Biochemist: The target is a HEAT repeat domain-containing protein from Rothia: MGEELKRVVAYKLLSADRDTVIDGLMEMVFAVGDVTWVSEQLCEQADSADTGVSSLAITCFGHLAQLHQQVGDTSRIFQLLRDKHRSPVPDIRGAAEDAMEDISVFMGIDLRKK

The starting binder is an antibody Fv, numbered sequentially along each chain: VH: QVQLVQSGAEVKKPGASVKVSCKASGYTFKDYEINWMRQAPGQGLEWMGWIYALVEHKKYADKFQGRVTFTLDTSISTAYMELSRLRSDDTAVYYCARRSLSEMHLRYWGQGTLVTVSS VL: DVVMTQSPLSLPVTLGQPASISCRSSQSVLEGDINVFMHWYLQKPGQSPQLLIYKISNRASGVPDRFSGSGSGTDFTLKISRVEAEDVGVYYCMQTNILSATFGQGTKLEIK

Structure prediction before any mutation:
């Protein structure tokens, strides 16, 4: 059943329909327990040309922190969040800030600290 | 504490529309879905759908698709449910409830809004 | 769509005796690898529904331990070990997946 859900989600994430992609993002974050696999998909969707999709994908790293107290490959993901925090797009910056705050609260790691 | 406060009772004629509000407090509004349910007199609970404030993403139960619309005003942490082309069998108490993130249950409910559709 | 079927729909119980309510889903209530989203609510007369049991068997805060939930796959049960007067109302099972939810028809519990 878990592998079936991954296949269903992967198919949805390839859709040209925005609402179908958002359904896939929500299903994987809340129902797929394989944090590594989920975070790999989130990293890909964080670069979506659709800012609704990419901002949700970025915010979902915060949801992983809340649900699992981990986010996957921290080297890759923390760098992604730092880069998105510098984005010229306000929704992307906001999503990155929200994810960083959740990681601080639920994992005890302050990504904004330098 | 989480609180959901709904608008007052409505009396409508068949063919009209009704818009029920649900004002949320005590949590970060954008982070959670607001679910809508209804309950006709003497009948069971019926799920109508939800709206997720973060991306304004919506799901409608098949029965209500095409007649119900969910909207938000995030500046006042308020969700709205509008039901159009009302019929007498739409007479019900309408509830909003917030869904939890990890457990996917409906712990926090509004007080309900009676909508009466009569000719 | 998932259909949730409760039985019985009407449950008269003698005060102090046990009660049992069944809920059957048309599809398995498993979502992904780790969660089963099957919940029980009580609606007391004149009130909004209140959460009793979440994820099959977890009691919500403030719910007495005379309430218990169990089940797997498509078959789920709510039990009350000793019915008290304040237990009167309508009990609903609810399945939710991430994108939707379905309530059972409700079971009206009354003291006979």
């Amino acid at each position: 059943m878990g592998e079936e859900l991954k296949r269903v989600v992967a198919y949805k994430l390839l859709s040209a329909d925005r609402d179908t992609v958002i359904d896939g993002l929500m299903e994987m974050v809340f129902a797929v327990g394989d944090v590594t696999w989920v975070s790999e998909q989130l990293c890909e969707q964080a670069d979506s040309a659709d800012t609704g999709v990419s901002s949700l994908a970025i915010t979902c790293f915060g949801h992983l922190a809340q649900l699992h107290q981990q986010v996957g490959d921290t080297s890759r993901i923390f760098q992604l969040l730092r880069d998105k925090h510098r984005s010229p797009v306000p929704d992307i910056r906001g999503a990155a800030e929200d994810a960083m705050e959740d990681i601080s609260v639920f994992m005890g790691i302050d990504l904004r600290k330098k | 504490q989480v609180q959901l406060v709904q608008s007052g009772a409505e009396v409508k004629k068949p063919g009209a529309s009704v818009k029920v509000s649900c004002k949320a407090s005590g949590y970060t509004f954008k982070d959670y879905e607001i679910n809508w349910m209804r309950q006709a007199p003497g009948q069971g609970l019926e799920w109508m759908g939800w709206i997720y404030a973060l991306v304004e993403h919506k799901k409608y139960a098949d029965k209500f698709q095409g007649r119900v619309t969910f909207t938000l005003d995030t500046s006042i942490s308020t969700a709205y449910m509008e039901l159009s082309r009302l019929r007498s069998d739409d007479t019900a108490v309408y509830y909003c409830a917030r869904r939890s993130l990890s457990e996917m249950h409906l712990r926090y409910w509004g007080q309900g809004t009676l909508v009466t559709v009569s000719s | 769509d998932v259909v949730m079927t409760q039985s019985p729909l009407s449950l008269p119980v003698t005060l102090g005796q046990p009660a049992s309510i069944s809920c059957r889903s048309s599809q398995s209530v498993l979502e992904g690898d780790i969660n089963v989203f099957m919940h029980w609510y009580l609606q007391k007369p004149g009130q909004s529904p209140q959460l009793l049991i979440y994820k099959i068997s977890n009691r919500a805060s403030g719910v007495p331990d005379r309430f218990s939930g169990s089940g797997s796959g498509t078959d789920f049960t709510l039990k009350i070990s000793r019915v008290e007067a304040e237990d009167v109302g309508v009990y609903y099972c609810m399945q939710t997946n991430i994108l939707s939810a379905t309530f059972g028809q409700g079971t009206k519990l009354e003291i006979k």

What does the site look like?

Structural biologist: The structures and outcomes here are all computed, not measured. The site is helical, with hydrophobic side chains among acidic ones. Heavy Trp50 and Tyr52 rest on target Met26, heavy Leu101 and Met104 cover target Phe30, and light Ile98 spans both. Heavy His57 and Lys59 make polar contacts with target Asp23.

Biochemist: What happens with heavy Y52N and K59R together?

Structural biologist: The modelled interface deteriorates sharply. In the start, heavy Tyr52 lies against target Met26 and hydrogen-bonds to target His63, while heavy Lys59 forms a salt bridge with target Asp23. The variant cannot be placed reliably. Asparagine loses the ring, and arginine keeps the charge in a different shape, so either could be responsible.

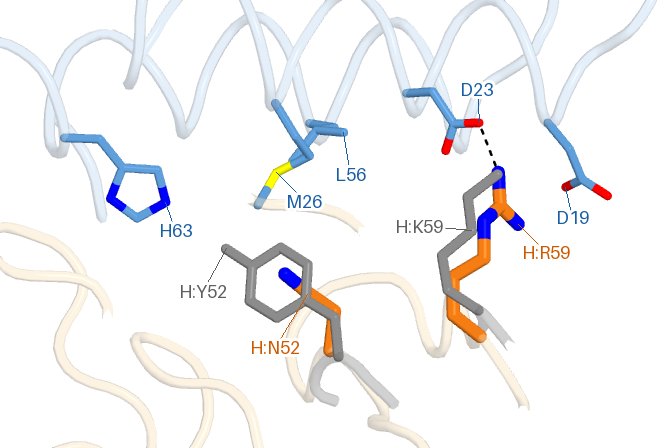
Heavy Y52N and K59R near target Asp23, Met26 and His63, with old side chains gray, new ones orange and target residues blue. Only one of the repeated predictions is pictured each time, with dashes for its possible hydrogen bonds; some don't hold up in repeat predictions, and the text doesn't count them.

Biochemist: And heavy E33M with K59N?

Structural biologist: The interface deteriorates in the model, leaving no dependable pose. Heavy Glu33 only grazes target Met26 beforehand, whereas heavy Lys59 pairs with target Asp23. Losing that positive charge is a plausible cause, though this variant cannot separate the replacements.

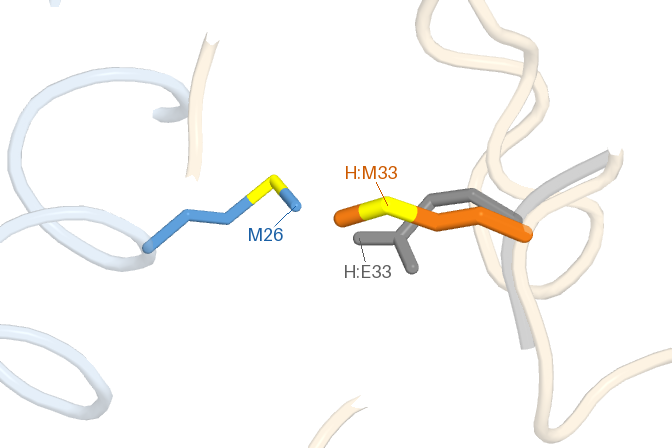
Heavy E33M beside target Met26.

Biochemist: What about light G32R?

Structural biologist: Again the modelled interface deteriorates. Light Gly32 brushes target Leu5, and with arginine the binder's placement is uncertain. A long, charged side chain may crowd this edge, or the loop may need glycine's flexibility.

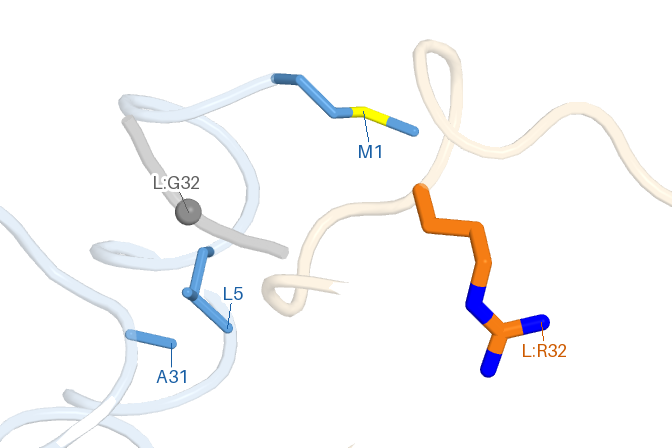
Light G32R in an overlay with target Met1, Leu5 and Ala31.

Biochemist: How do heavy E33V and S102L fare?

Structural biologist: The modelled interface improves, and this variant replaces the start as the running best. Heavy Ser102 hardly reaches target Leu67, but leucine lies against target His63, Gln66 and Leu67. Heavy Val33 makes no consistent contact, where glutamate skims target Met26. Added packing may help, as may removing a negative charge near an acidic site.

Elsewhere, heavy Val55 meets target Gly52, light Leu99 reaches target Met26, and heavy Asp31 approaches the like-charged target Asp98. Heavy Tyr52 and Leu101 let go of target Met26 and Phe30, respectively.

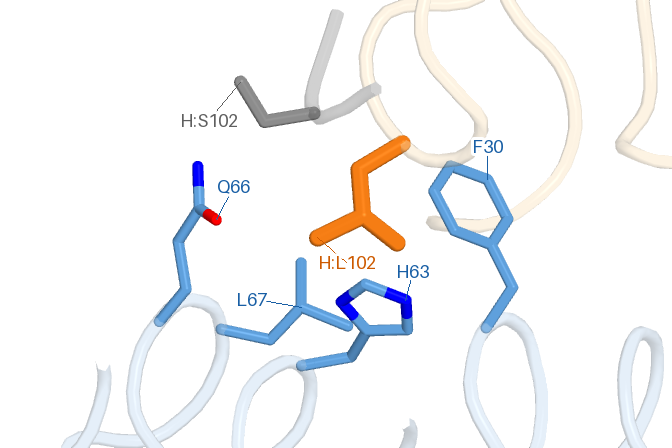
Heavy S102L in an overlay with target Phe30, His63, Gln66 and Leu67.

Biochemist: What does light I98R do?

Structural biologist: It makes the modelled interface deteriorate severely. Light Ile98 sits across target Met26, Glu27 and Phe30. Arginine might seem a partner for that glutamate, but no convincing pose emerges. The hydrophobic neighbours probably favor a compact, nonpolar side chain.

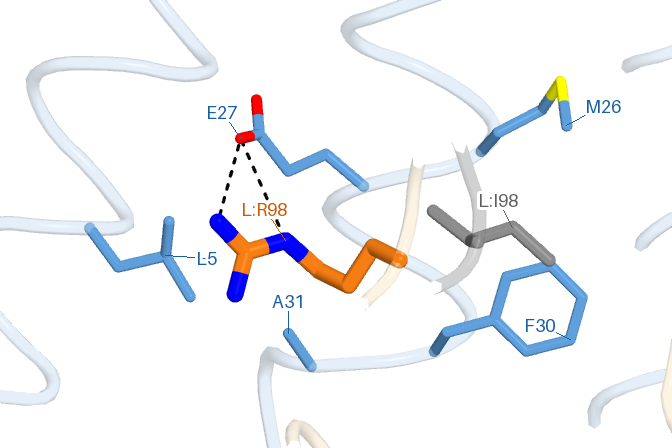
Light I98R among target Met26, Glu27 and Phe30.

Biochemist: And heavy M104Y?

Structural biologist: The modelled interface deteriorates greatly here too. Heavy Met104 leans on target Phe30, and the tyrosine variant has no reliable placement. A rigid ring may not fit where flexible methionine does.

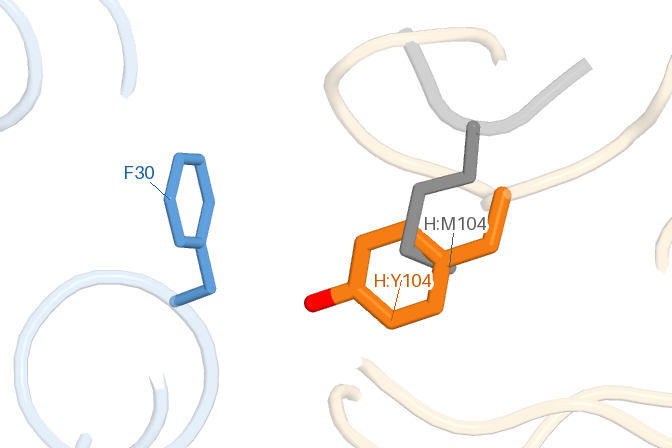
Heavy M104Y beside target Phe30.

Biochemist: What comes of light L99Y?

Structural biologist: The modelled interface is essentially unchanged, so leucine stays. Light Leu99 contacts target Asp23, Met26 and Glu27. Tyrosine keeps the acidic neighbours and hydrogen-bonds to target Glu27, but both it and heavy Trp50 lose target Met26. Heavy Leu54 gains target Leu56. The gains and losses may cancel.

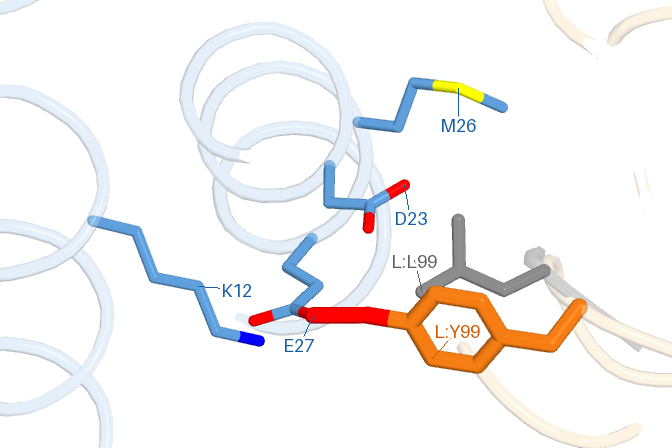
Light L99Y near target Asp23, Met26 and Glu27.

Biochemist: How about light D33A with N35V?

Structural biologist: With these the modelled interface improves, and both enter the running best. Light Asp33 has no stable contact, while alanine just reaches target Leu5. Light Asn35 touches target Phe30, whereas valine settles against target Ala31. Nonpolar side chains plausibly suit this hydrophobic edge, but neither replacement can be credited alone.

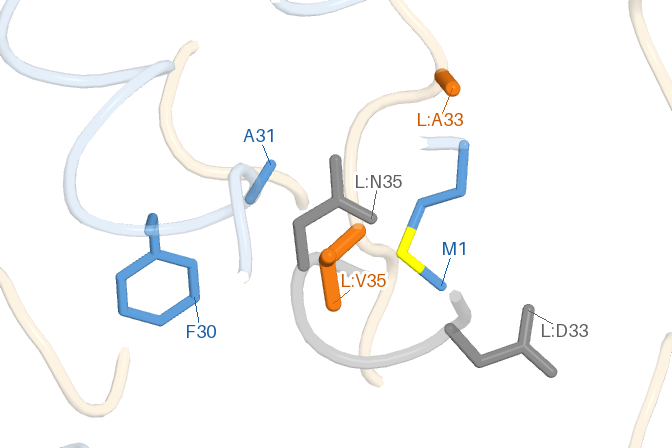
Light D33A and N35V in an overlay with target Met1, Phe30 and Ala31.

Biochemist: What about heavy H57Y and L102Y?

Structural biologist: The modelled interface deteriorates steeply. Heavy His57 hydrogen-bonds to target Asp19 and Asp23 and rests on target Ile22, while heavy Leu102 meets target His63, Gln66 and Leu67. The new contacts are too uncertain to describe. Tyrosine may disrupt the histidine's hydrogen-bond geometry, though either replacement could contribute.

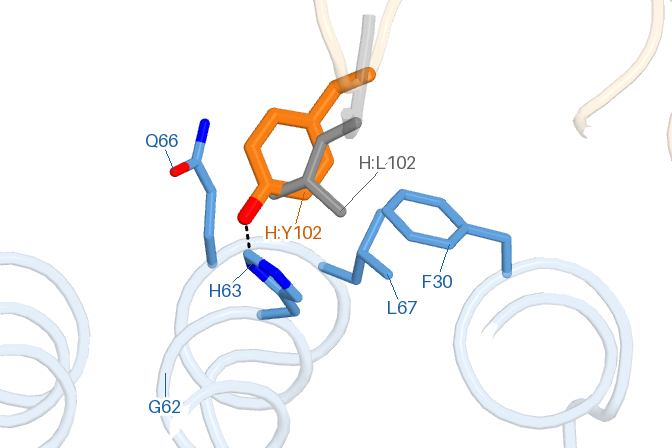
Heavy L102Y near target His63, Gln66 and Leu67.

Biochemist: And heavy L102W with M104I?

Structural biologist: The modelled interface holds about level, and neither is kept. Heavy Trp102 retains target His63 and Leu67, trading target Gln66 for Met26, Val29 and Phe30. Heavy Ile104 touches target Phe30 as methionine does. Wider contact brings no net benefit, but tryptophan's fit suggests that bulk at heavy 102 does not by itself explain the previous variant.

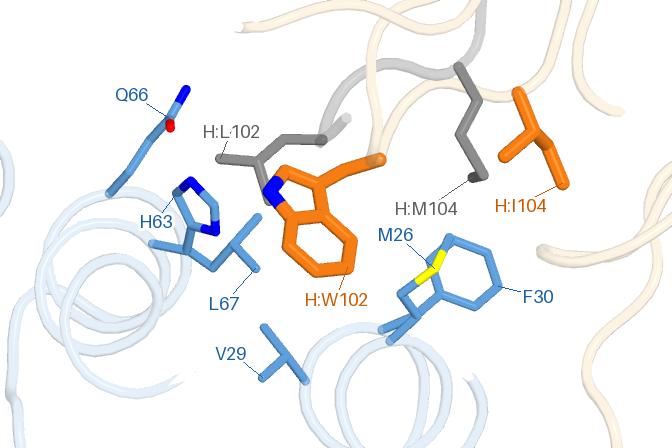
Heavy L102W and M104I with target Met26, Val29, Phe30 and His63.

Biochemist: How does heavy Y52L turn out?

Structural biologist: The modelled interface deteriorates. In the running best, heavy Tyr52 lies against target Leu56, while leucine manages only a glancing touch on target Met26. The ring's reach probably matters, which is also consistent with the earlier asparagine variant.

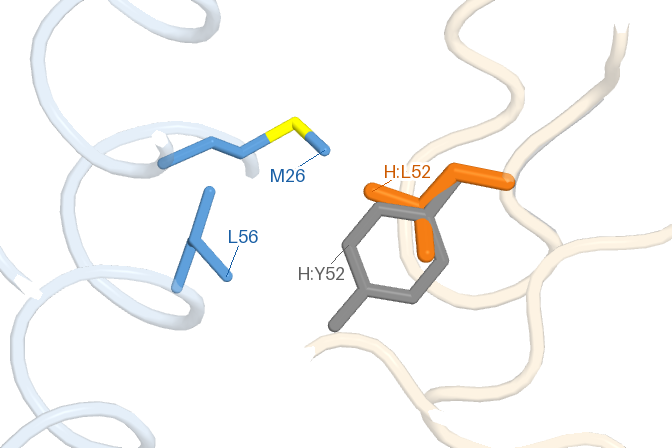
Heavy Y52L near target Met26 and Leu56.

Biochemist: What does light I98R do in the present running best?

Structural biologist: Once more the modelled interface deteriorates drastically. Isoleucine's packing against target Met26, Glu27 and Phe30 gives way to an unresolved pose. The intervening light-chain replacements do not make arginine acceptable here.

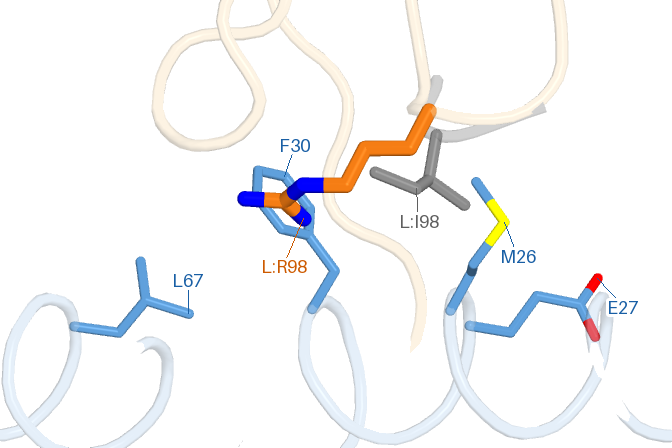
Light I98R in an overlay with target Met26, Glu27 and Phe30.

Biochemist: And heavy L102E?

Structural biologist: There is little change in the modelled interface, so leucine remains. Glutamate keeps target Gln66 and Leu67, adds target Phe30 and hydrogen-bonds to target His63. Heavy Leu101 regains target Phe30 as light Phe37 loses it. This position may depend more on reach than on hydrophobicity.

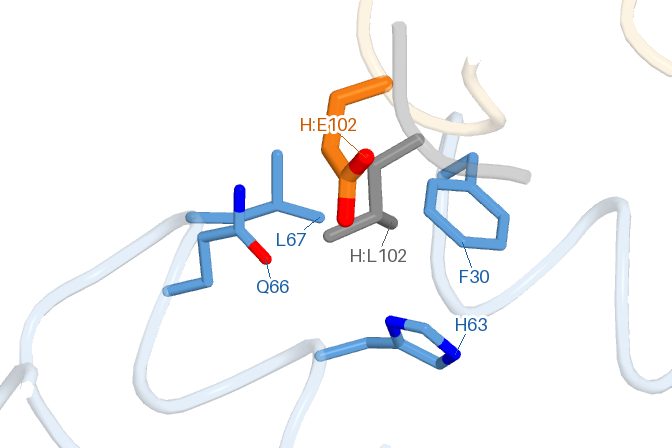
Heavy L102E among target Phe30, His63, Gln66 and Leu67.

Biochemist: What happens with light L99F?

Structural biologist: The modelled interface improves, giving a new running best. Phenylalanine touches target Asp23, Met26 and Glu27, just as leucine does. Its ring may fill the space better, and it keeps the methionine contact that tyrosine loses, although in a different background. Heavy Val55 gains target Leu56, while light Phe37 leaves target Phe30 and heavy Lys30 loses its salt bridge to target Asp98. The contacts alone do not settle the cause.

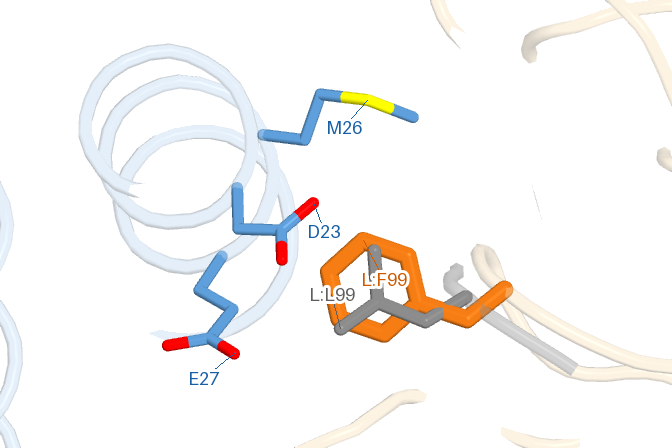
Light L99F beside target Asp23, Met26 and Glu27.

Biochemist: How do heavy D31Q and L54V fare?

Structural biologist: Together they make the modelled interface deteriorate. Heavy Gln31 turns a like-charge encounter with target Asp98 into a hydrogen bond. However, heavy Leu54 rests on target Leu56, and the shorter valine merely skims target Ser55. Lost packing may outweigh the electrostatic relief, though neither effect is isolated.

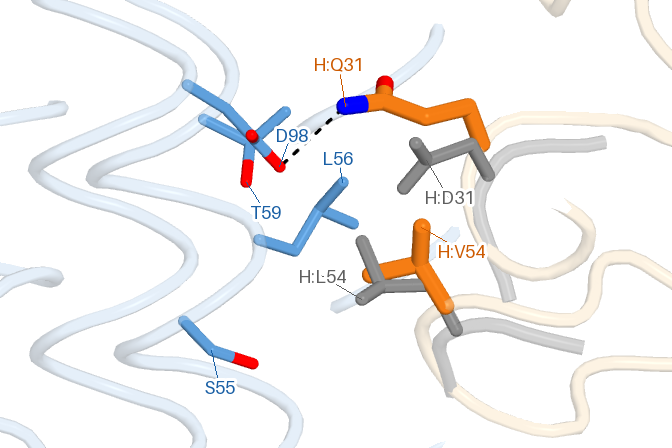
Heavy D31Q and L54V near target Ser55, Leu56 and Asp98.

Biochemist: What about heavy R99Q with L101P?

Structural biologist: The modelled interface deteriorates. Neither arginine nor glutamine at heavy 99 holds a target contact, while proline at heavy 101 gives up most of leucine's contact with target Phe30. That loss could matter, and either replacement might also reshape the loop.

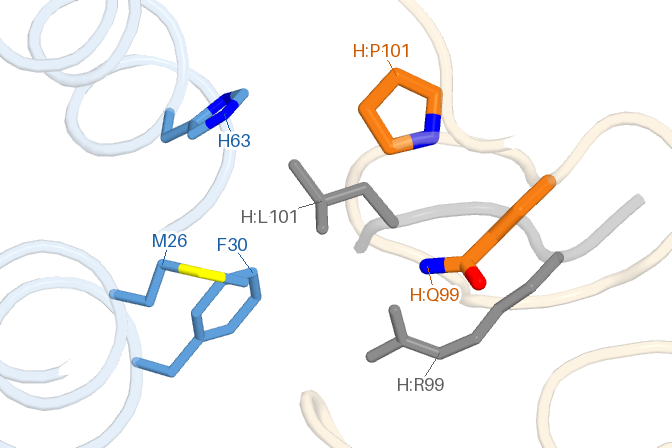
Heavy R99Q and L101P with target Met26, Phe30 and His63.

Biochemist: And heavy K59A?

Structural biologist: The modelled interface deteriorates sharply, with no trustworthy pose. Alanine cannot make heavy Lys59's salt bridge to target Asp23. This single replacement shows that the lysine matters in the predictions, probably through both charge and reach.

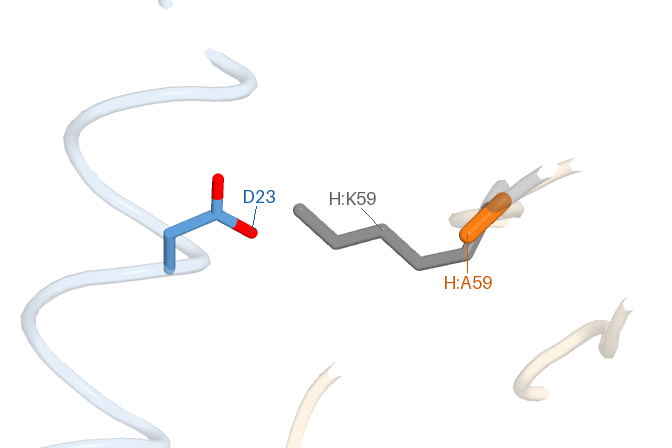
Heavy K59A beside target Asp23.

Biochemist: Which design is best overall?

Structural biologist: It carries heavy E33V and S102L with light D33A, N35V and L99F: VH: QVQLVQSGAEVKKPGASVKVSCKASGYTFKDYVINWMRQAPGQGLEWMGWIYALVEHKKYADKFQGRVTFTLDTSISTAYMELSRLRSDDTAVYYCARRSLLEMHLRYWGQGTLVTVSS VL: DVVMTQSPLSLPVTLGQPASISCRSSQSVLEGAIVVFMHWYLQKPGQSPQLLIYKISNRASGVPDRFSGSGSGTDFTLKISRVEAEDVGVYYCMQTNIFSATFGQGTKLEIK

Its modelled interface is far better than the start's, though the predicted interface is only moderately confident.

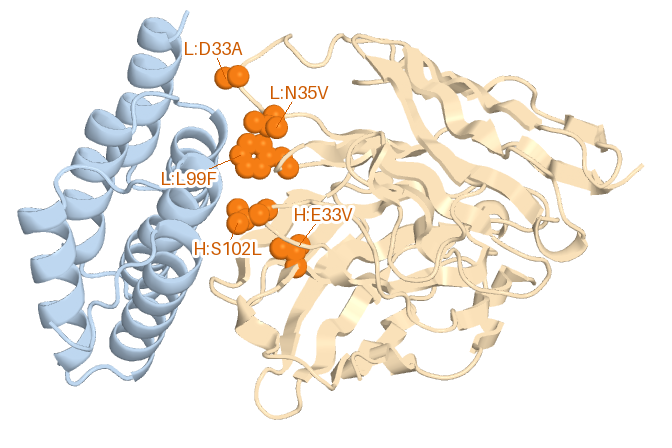
The whole final complex, with the target pale blue, the binder pale orange and side chains that differ from the start as orange spheres.

Biochemist: So what does this target want from a binder?

Structural biologist: The predictions favor nonpolar cover over target Met26 and Phe30, supplied by light Ile98 and Phe99 and heavy Trp50, Leu101 and Met104. Beside that patch, they favor heavy Lys59 and His57 as polar partners for target Asp23, with the histidine also reaching target Asp19. Heavy Tyr52 and Leu54 provide the length to meet target Leu56.

Heavy 102 is more permissive, accepting leucine, glutamate or, alongside heavy Ile104, tryptophan. Small nonpolar residues are favored at heavy 33 and light 33 and 35, though only paired replacements support this.

The models argue against arginine at light 32 or 98, tyrosine at heavy 104, and shorter side chains at heavy 52 or 59. They also suggest that a new hydrogen bond is no assured gain when it comes with lost packing.